# Shaping an antibody against ComFB

A lone tyrosine stands out among the alanines, leucines and polar residues of a mostly helical patch on ComFB, a competence protein from Bacillus subtilis. ComFB is our target, and the binder is an antibody Fv. Every structure and outcome here is a model's prediction, and none has been checked by experiment.

Target: MLVNSKEIVMKELLDRYMDQLHMACTCQVCQNDVLALSLNKVSPSYVTDFKKIAYTKAELVDKQKNTAMLVILAESAAVVSESPSDLCQTKQEEAFIN

Starting design: VH: QVQLVQSGAEVKKPGASVKVSCKASGYTFTDYYINWVRQAPRQGLEWMGMIDADDGSTRYAQKFKDRVTMTRDTSTSTVYMELSSLRSEDTAVYYCARMTKIYPLFYFRYWGQGTLVTVSS VL: DIVMTQTPLSLSVTPGQPASISCRSSESLVDSDGFNFLYWYLHKPGQPPQLLIYLVSFRASGVPDRFSGSGSGTDFTLKISRVEAEDVGVYYCMQTFSYPYTFGGGTKVEIK

Folding the sequences together gives this model.
């Protein structure tokens, strides 16, 4: 099987820092938009063995790599919060009520 | 788009007060902090304090703590900075600046045009 | 208060030549997650300050890639690889690591 380990790491960073990112909406659509913007700005890291995924303890303690990815994630959160997709669940619910 | 528009220039005498306004548009006002930064003639930039546009809580530089009051009006998306007991040293251009609440960013990307306050006898 | 010391106080640069500005803080600006809360602004007369670099090395939107930042802890550098006429102004470093937020004294960049 083939996995981009950056997807796993970025998702974990989003989950860990969600409250500090101050996203205007945290619905799954907005989260996926944040992840997509962020992942398109980092180099992929493909692995074929789940037991050897490169986000192991060694990558999780590499603060320099995590800080750069968290900045990218924070900027993506700012972009999505200012211009949520039309598919945003909050935006869909407000359009229905109004 | 994002815009901060400040009130006009003021001329004051020593001992008076000045209240500068900063009207925000083009974004959700309560999602950000507003900082106030000034520059005296031939001097550098000096941070005075900030206000949370959501709950109105403030943080002031110690130098100004006894003389500065920052407030906001969410109905008009406007922040006010009032500086009392003015001295000639308070002659400066005063700027409001928007700061994101998003950790770890905290940069001042959008600034008002500046308000010249002149304090002279 | 964290004191931010910039050197040099002024630079006179031939167009197309590089420029380098140093900023030194009296305390470390790094937090427990490894972020250095150090920013660079350009202030041109008659305009508000303009954000150039945030968190040491990240260029703000619309800032040309001839601007770069580096450093960590207490020592930081802004470099302009090829100075252009539009780069004239006073450059300030700033920290948001602790209150009060503080700026460096500024570095005036001129074209000679």
């Amino acid at each position: 099987m083939l996995v981009n380990s950056k997807e796993i790491v970025m998702k974990e960073l989003l989950d860990r820092y969600m409250d500090q990112l101050h996203m205007a909406c945290t619905c799954q659509v907005c989260q996926n938009d944040v992840l997509a913007l962020s992942l398109n700005k980092v180099s992929p890291s493909y692995v074929t063995d789940f037991k050897k995924i490169a986000y192991t303890k060694a990558e999780l303690v590499d603060k320099q790599k995590n800080t750069a990815m968290l900045v990218i994630l924070a900027e993506s959160a700012a972009v999505v919060s200012e211009s949520p997709s039309d598919l945003c669940q909050t935006k869909q619910e407000e359009a229905f009520i109004n | 788009q994002v815009q901060l528009v400040q009130s006009g220039a003021e001329v004051k005498k020593p001992g008076a007060s000045v209240k500068v306004s900063c009207k925000a548009s083009g974004y959700t006002f309560t999602d950000y902090y507003i900082n106030w930064v000034r520059q005296a003639p031939r001097q550098g930039l000096e941070w005075m304090g900030m206000i949370d546009a959501d709950d109105g809580s403030t943080r002031y530089a110690q130098k100004f703590k006894d003389r500065v009051t920052m407030t906001r009006d969410t109905s008009t998306s406007t922040v006010y900075m009032e500086l009392s007991s003015l001295r000639s040293e308070d002659t400066a251009v005063y700027y409001c600046a928007r700061m994101t609440k998003i950790y770890p960013l905290f940069y001042f990307r959008y600034w008002g045009q500046g308000t010249l306050v002149t304090v002279s006898s | 208060d964290i004191v931010m010391t910039q050197t040099p106080l002024s630079l006179s640069v031939t167009p197309g030549q590089p420029a380098s500005i140093s900023c030194r803080s009296s305390e470390s600006l790094v937090d427990s997650d490894g972020f250095n809360f150090l920013y660079w602004y350009l202030h041109k007369p008659g305009q508000p300050p303009q954000l150039l670099i945030y968190l040491v090395s990240f260029r703000a939107s619309g800032v040309p890639d001839r601007f770069s930042g580096s450093g960590s802890g207490t020592d930081f550098t802004l470099k302009i690889s090829r100075v252009e006429a539009e780069d004239v102004g006073v450059y300030y470093c700033m920290q948001t690591f602790s209150y009060p937020y503080t700026f460096g004294g500024g570095t005036k960049v001129e074209i000679k």

Residues are numbered sequentially along each chain, rather than by an antibody scheme.

## Heavy-chain K101→Q

The starting design has no reliable pose, so no contacts can be assigned to this CDR-H3 lysine. Replacing it with glutamine is expected to reduce affinity. The mutant is not reliably placed either, leaving the cost unexplained.

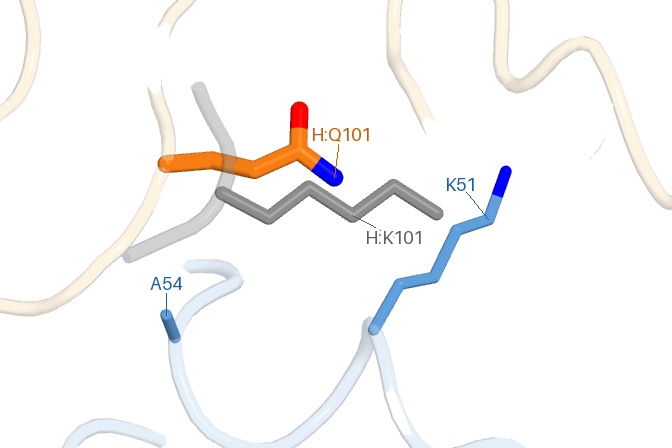
Heavy-chain K101→Q near target K51 and A54, with the old binder overlaid on the new pose (old side chain gray, new orange, target residues blue). These views use one predicted model apiece and draw its polar contacts as dashes; only those that persist from model to model count as bonds in the text.

## Heavy-chain I102→V

The neighboring isoleucine, its partners equally unknown, is shortened by one carbon. This mutant is a poorer predicted binder than the start. Its pose remains uncertain and offers no structural reason.

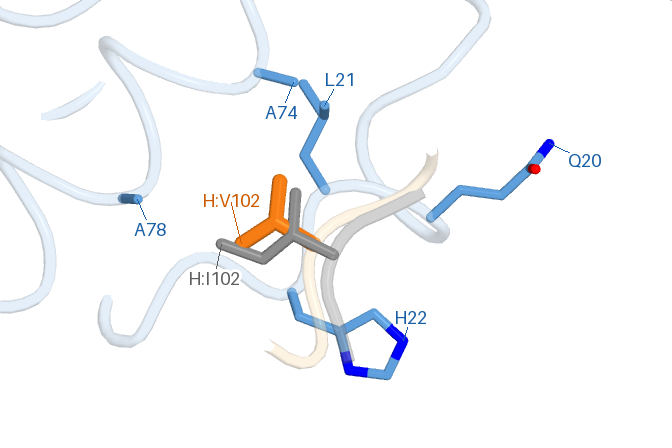
Heavy-chain I102→V beside target L21, H22 and A74.

## Heavy-chain I102→T and light-chain F35→V

The same isoleucine now becomes threonine, while a CDR-L1 phenylalanine, also without assignable contacts, becomes valine. The pair is expected to enhance affinity and gives a new running best.

A defined pose emerges. Heavy-chain T102 hydrogen-bonds to the backbone of target L21 and rests against L21 and A74, while light-chain V35 only grazes target T67 and L70. Threonine is shaped like valine but carries a hydroxyl, which may anchor the loop, although this mutant cannot separate the two replacements.

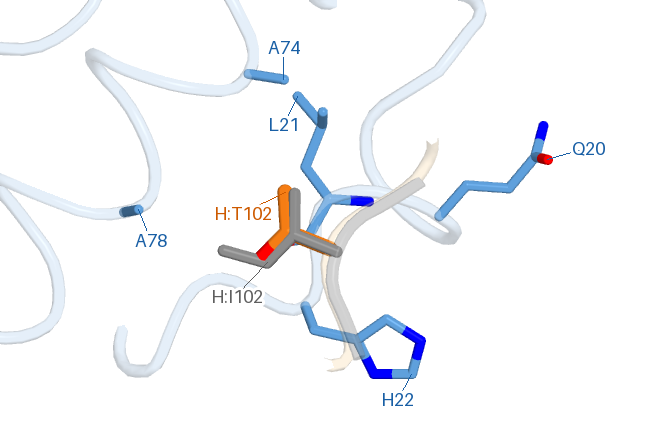
Heavy-chain I102→T beside target L21, H22 and A74.

## Heavy-chain L105→V

This CDR-H3 leucine lies against target A74 and E75. Valine is predicted to be harmless but no improvement, so leucine stays.

The shorter side chain meets target V71 instead. The hydrogen bond to target E82 passes from heavy-chain Y32 to T28, and heavy-chain D31 brings a like charge near that glutamate. Contacts also shift at target K63 and L70. Gains and losses plausibly cancel.

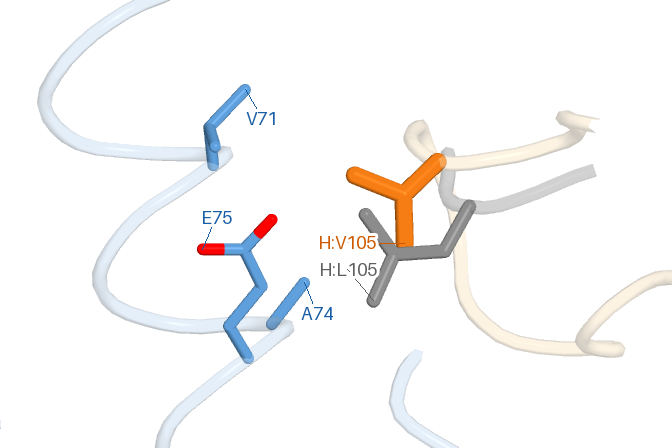
Heavy-chain L105→V with target V71, A74 and E75.

## Heavy-chain Y103→I and light-chain Y54→R

Heavy-chain Y103, in CDR-H3, nestles against target Y17, Q20 and L70 and shares a backbone-to-backbone hydrogen bond with Q20. Light-chain Y54, in the framework, touches and hydrogen-bonds to target E75. Replacing both is predicted to be very harmful.

The model can no longer place the antibody reliably. Arginine might seem a natural partner for glutamate, but the broad ring of either tyrosine, or of both, may matter more than charge.

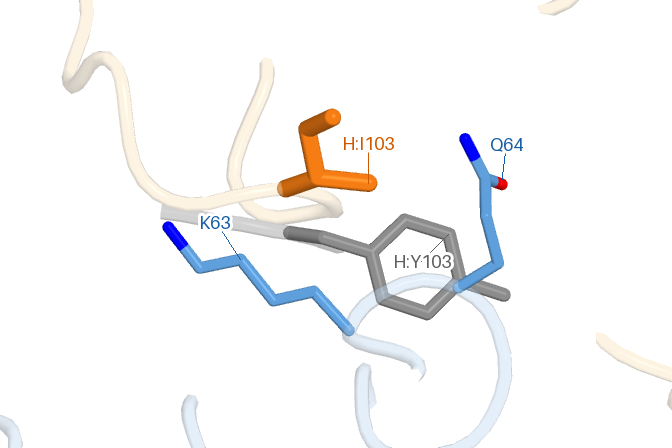
Heavy-chain Y103→I near target K63 and Q64, with the old binder overlaid on the new pose.

## Light-chain S57→D

This CDR-L2 serine makes no lasting contact with ComFB. Aspartate is predicted to be helpful and joins the running best. It has no steady partner either, so direct contacts do not explain the gain.

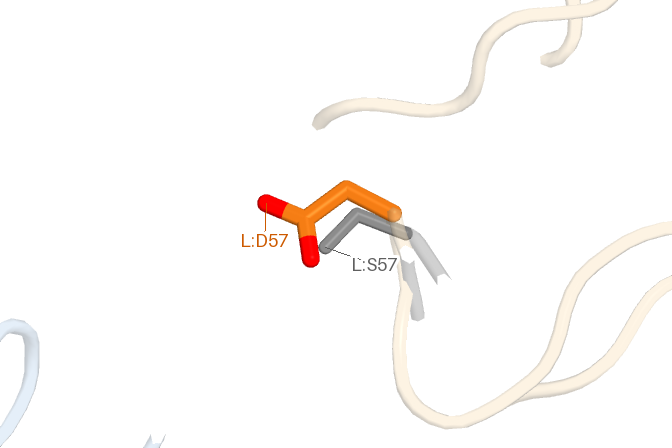
Light-chain S57→D, with no target residue close enough to draw.

## Heavy-chain L105→G

Glycine removes the side chain that covers target A74 and E75. Expected affinity falls sharply, and the pose becomes uncertain. Since valine is tolerated here, the position probably needs some nonpolar bulk, or a backbone less flexible than glycine's.

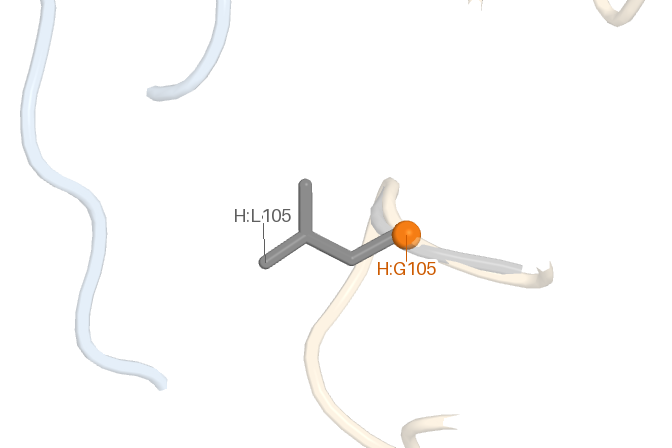
Heavy-chain L105→G, with the old binder overlaid on the new pose and no target residue in range.

## Heavy-chain F106→G and light-chain F58→Y

Heavy-chain F106, in CDR-H3, has no stable target contact, whereas light-chain F58, in CDR-L2, leans on target A68 and V71. Predicted affinity is about unchanged, and the running best stands.

Light-chain Y58 keeps only V71, and heavy-chain G106 has no partner. Heavy-chain R98 gains a salt bridge to target E82, heavy-chain Y107 a hydrogen bond to target E75, and heavy-chain P104 contact with target L70. Losses, including a backbone hydrogen bond between light-chain G34 and target T67, may offset these gains.

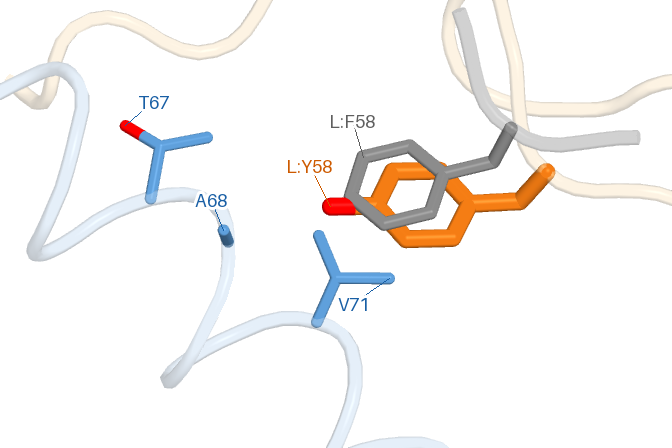
Light-chain F58→Y with target T67, A68 and V71.

## Heavy-chain S57→D and T102→A, light-chain F58→Y and F97→V

Heavy-chain S57 (CDR-H2) and light-chain F97 (CDR-L3) lack steady contacts. Heavy-chain T102 holds target L21 and A74, and light-chain F58 touches target A68 and V71. The combined mutant is a far poorer predicted binder, with no dependable pose. Losing the threonine hydroxyl is a reasonable suspect, but blame cannot be assigned among four replacements.

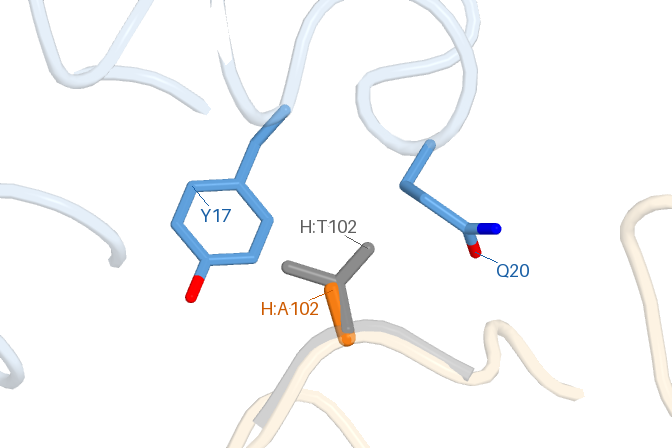
Heavy-chain T102→A near target Y17 and Q20, with the old binder overlaid on the new pose.

## Light-chain F58→Y

Here the only change is a hydroxyl on the ring that meets target A68 and V71. It is predicted to be harmless, without displacing the running best. Tyrosine again touches just V71, and the salt bridge to target E82 again appears as the bond from light-chain G34 to target T67 goes. The trade seems even.

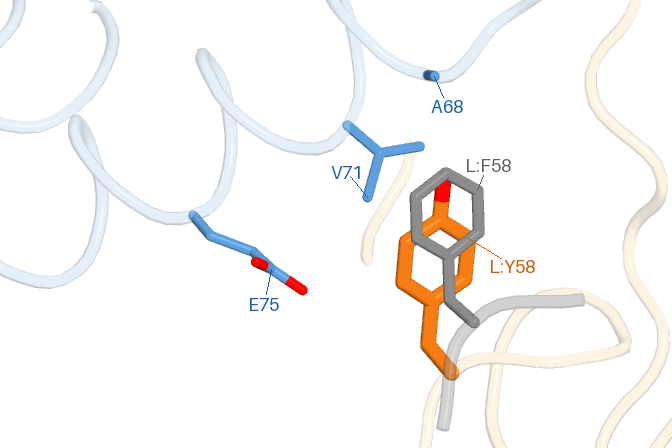
Light-chain F58→Y with target A68, V71 and E75.

## Heavy-chain F106→G, light-chain V30→L, F58→Y and Y99→S

An earlier pair returns with replacements at light-chain V30 (CDR-L1) and Y99 (CDR-L3). Of the four old residues, only light-chain F58 consistently touches the target, at A68 and V71. The set is expected to enhance affinity, and all four are carried forward.

Light-chain Y58 meets target V71, while the other three still lack steady contacts. Heavy-chain R98 and Y107 engage target E82 and E75 respectively, and heavy-chain Y103 leaves target L70. Similar gains accompany the neutral pair, so the added replacements may help indirectly, perhaps through loop shape.

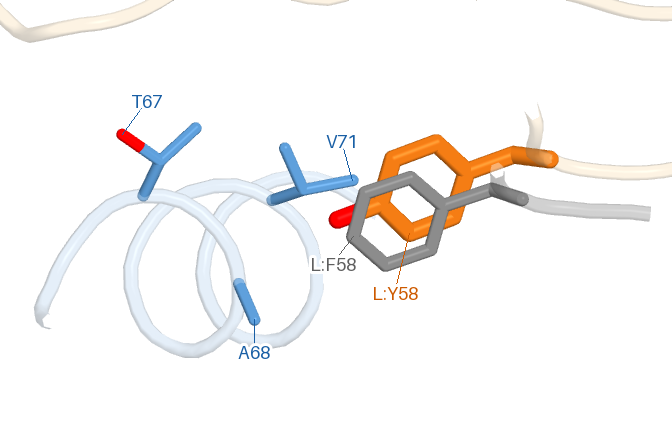
Light-chain F58→Y beside target T67, A68 and V71.

## Light-chain D31→N

A CDR-L1 aspartate with no persistent target contact becomes its neutral amide. The result is a better predicted binder and the new running best. Asparagine also lacks a partner. Shedding negative charge might suit a site bearing glutamates, but the contacts supply no explanation.

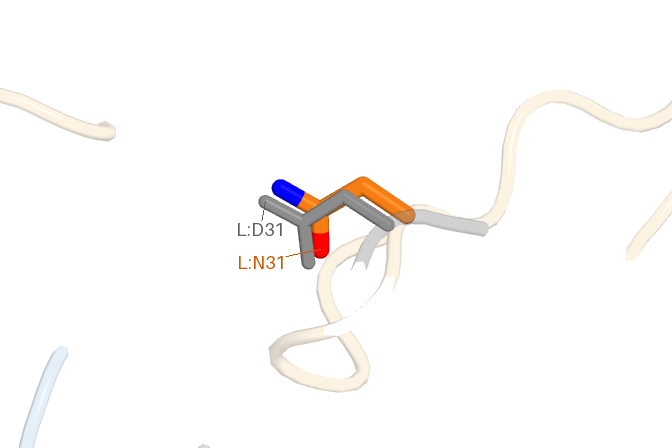
Light-chain D31→N, with no target residue close enough to draw.

## Heavy-chain R109→N

This CDR-H3 arginine only brushes target E75. Asparagine is expected to reduce affinity greatly, and no reliable pose remains. So faint a contact hardly accounts for that. The arginine may support the loop or supply favorable charge near the target's glutamates.

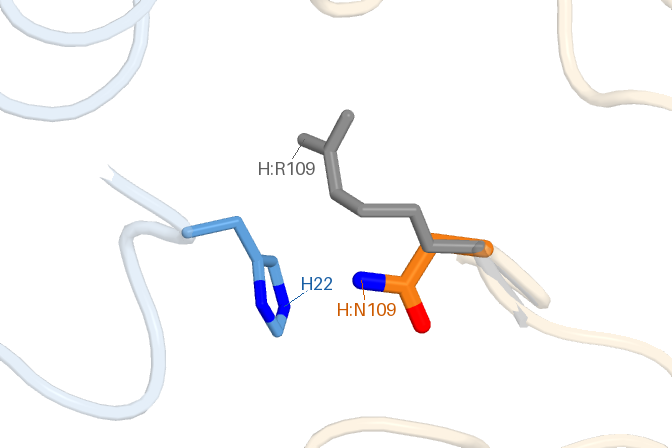
Heavy-chain R109→N near target H22, with the old binder overlaid on the new pose.

## Heavy-chain T102→I

The threonine that touches target L21 and A74 and bonds to the L21 backbone reverts to isoleucine. This is predicted to be harmful, so threonine stays.

Isoleucine reaches more surface, spanning target L21, A74, A77 and A78, but its side chain cannot hydrogen-bond. With this position now isolated, the polar anchor appears worth more than extra nonpolar contact.

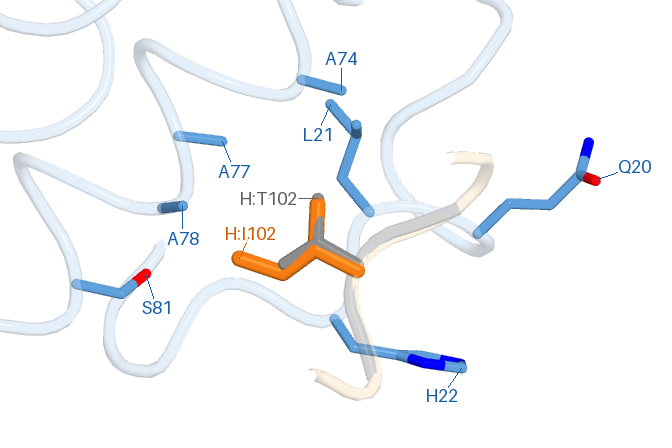
Heavy-chain T102→I among target L21, A74, A77 and A78.

## Light-chain S99→Y

This serine, without a steady target partner, returns to tyrosine. Predicted affinity hardly moves, and serine is retained. Tyrosine finds no partner either, while light-chain G34 gains a backbone hydrogen bond to target T67 and light-chain S32 loses one to target K63. The earlier four-part gain may therefore owe more to light-chain V30→L, or to the combination, than to this position.

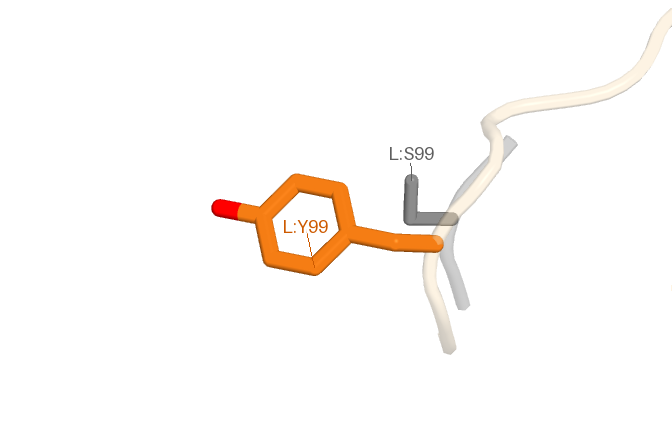
Light-chain S99→Y, with no target residue close enough to draw.

## The resulting design and what ComFB wants

The overall best is the mutant that introduces light-chain D31→N, a far better predicted binder than the start, with a confidently modelled interface. It also carries heavy-chain I102→T and F106→G, and light-chain V30→L, F35→V, S57→D, F58→Y and Y99→S.

Final design: VH: QVQLVQSGAEVKKPGASVKVSCKASGYTFTDYYINWVRQAPRQGLEWMGMIDADDGSTRYAQKFKDRVTMTRDTSTSTVYMELSSLRSEDTAVYYCARMTKTYPLGYFRYWGQGTLVTVSS VL: DIVMTQTPLSLSVTPGQPASISCRSSESLLNSDGVNFLYWYLHKPGQPPQLLIYLVDYRASGVPDRFSGSGSGTDFTLKISRVEAEDVGVYYCMQTFSSPYTFGGGTKVEIK

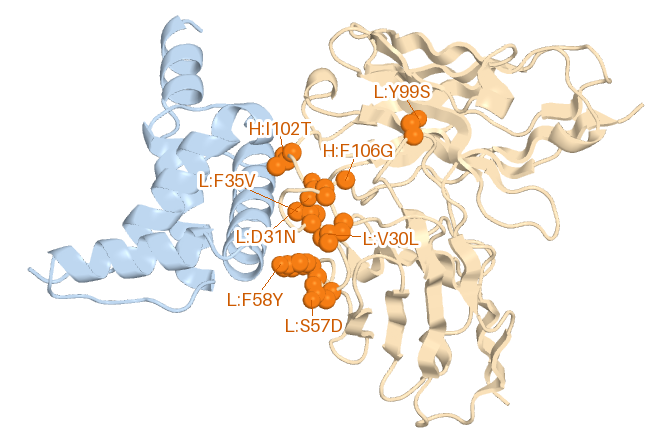
The whole final complex, with the target pale blue, the binder pale orange and side chains that differ from the start as orange spheres.

The predictions favor an interface centered on CDR-H3. Heavy-chain position 102 suits a small hydroxyl-bearing side chain that reaches the backbone of target L21, and heavy-chain 105 suits leucine or valine against the target helix. Heavy-chain Y103 supplies an aromatic residue against target Y17 and Q20, and heavy-chain K101 lies against target H22.

The target's glutamates take hydrogen-bond donors and positive charge: heavy-chain Y32 and R98 at E82, and heavy-chain Y107 at E75, with light-chain Y54 alongside. Target V71 is covered by light-chain L55 and either aromatic residue tried at light-chain 58. Light-chain S32 hydrogen-bonds to target K63, and light-chain D33 to target T67 and the lone tyrosine, Y17.

The predictions disfavor trading the hydroxyl at heavy-chain 102 for nonpolar bulk, placing glycine at heavy-chain 105, or replacing heavy-chain Y103 and light-chain Y54 together. They also favor keeping heavy-chain R109, however little it seems to touch.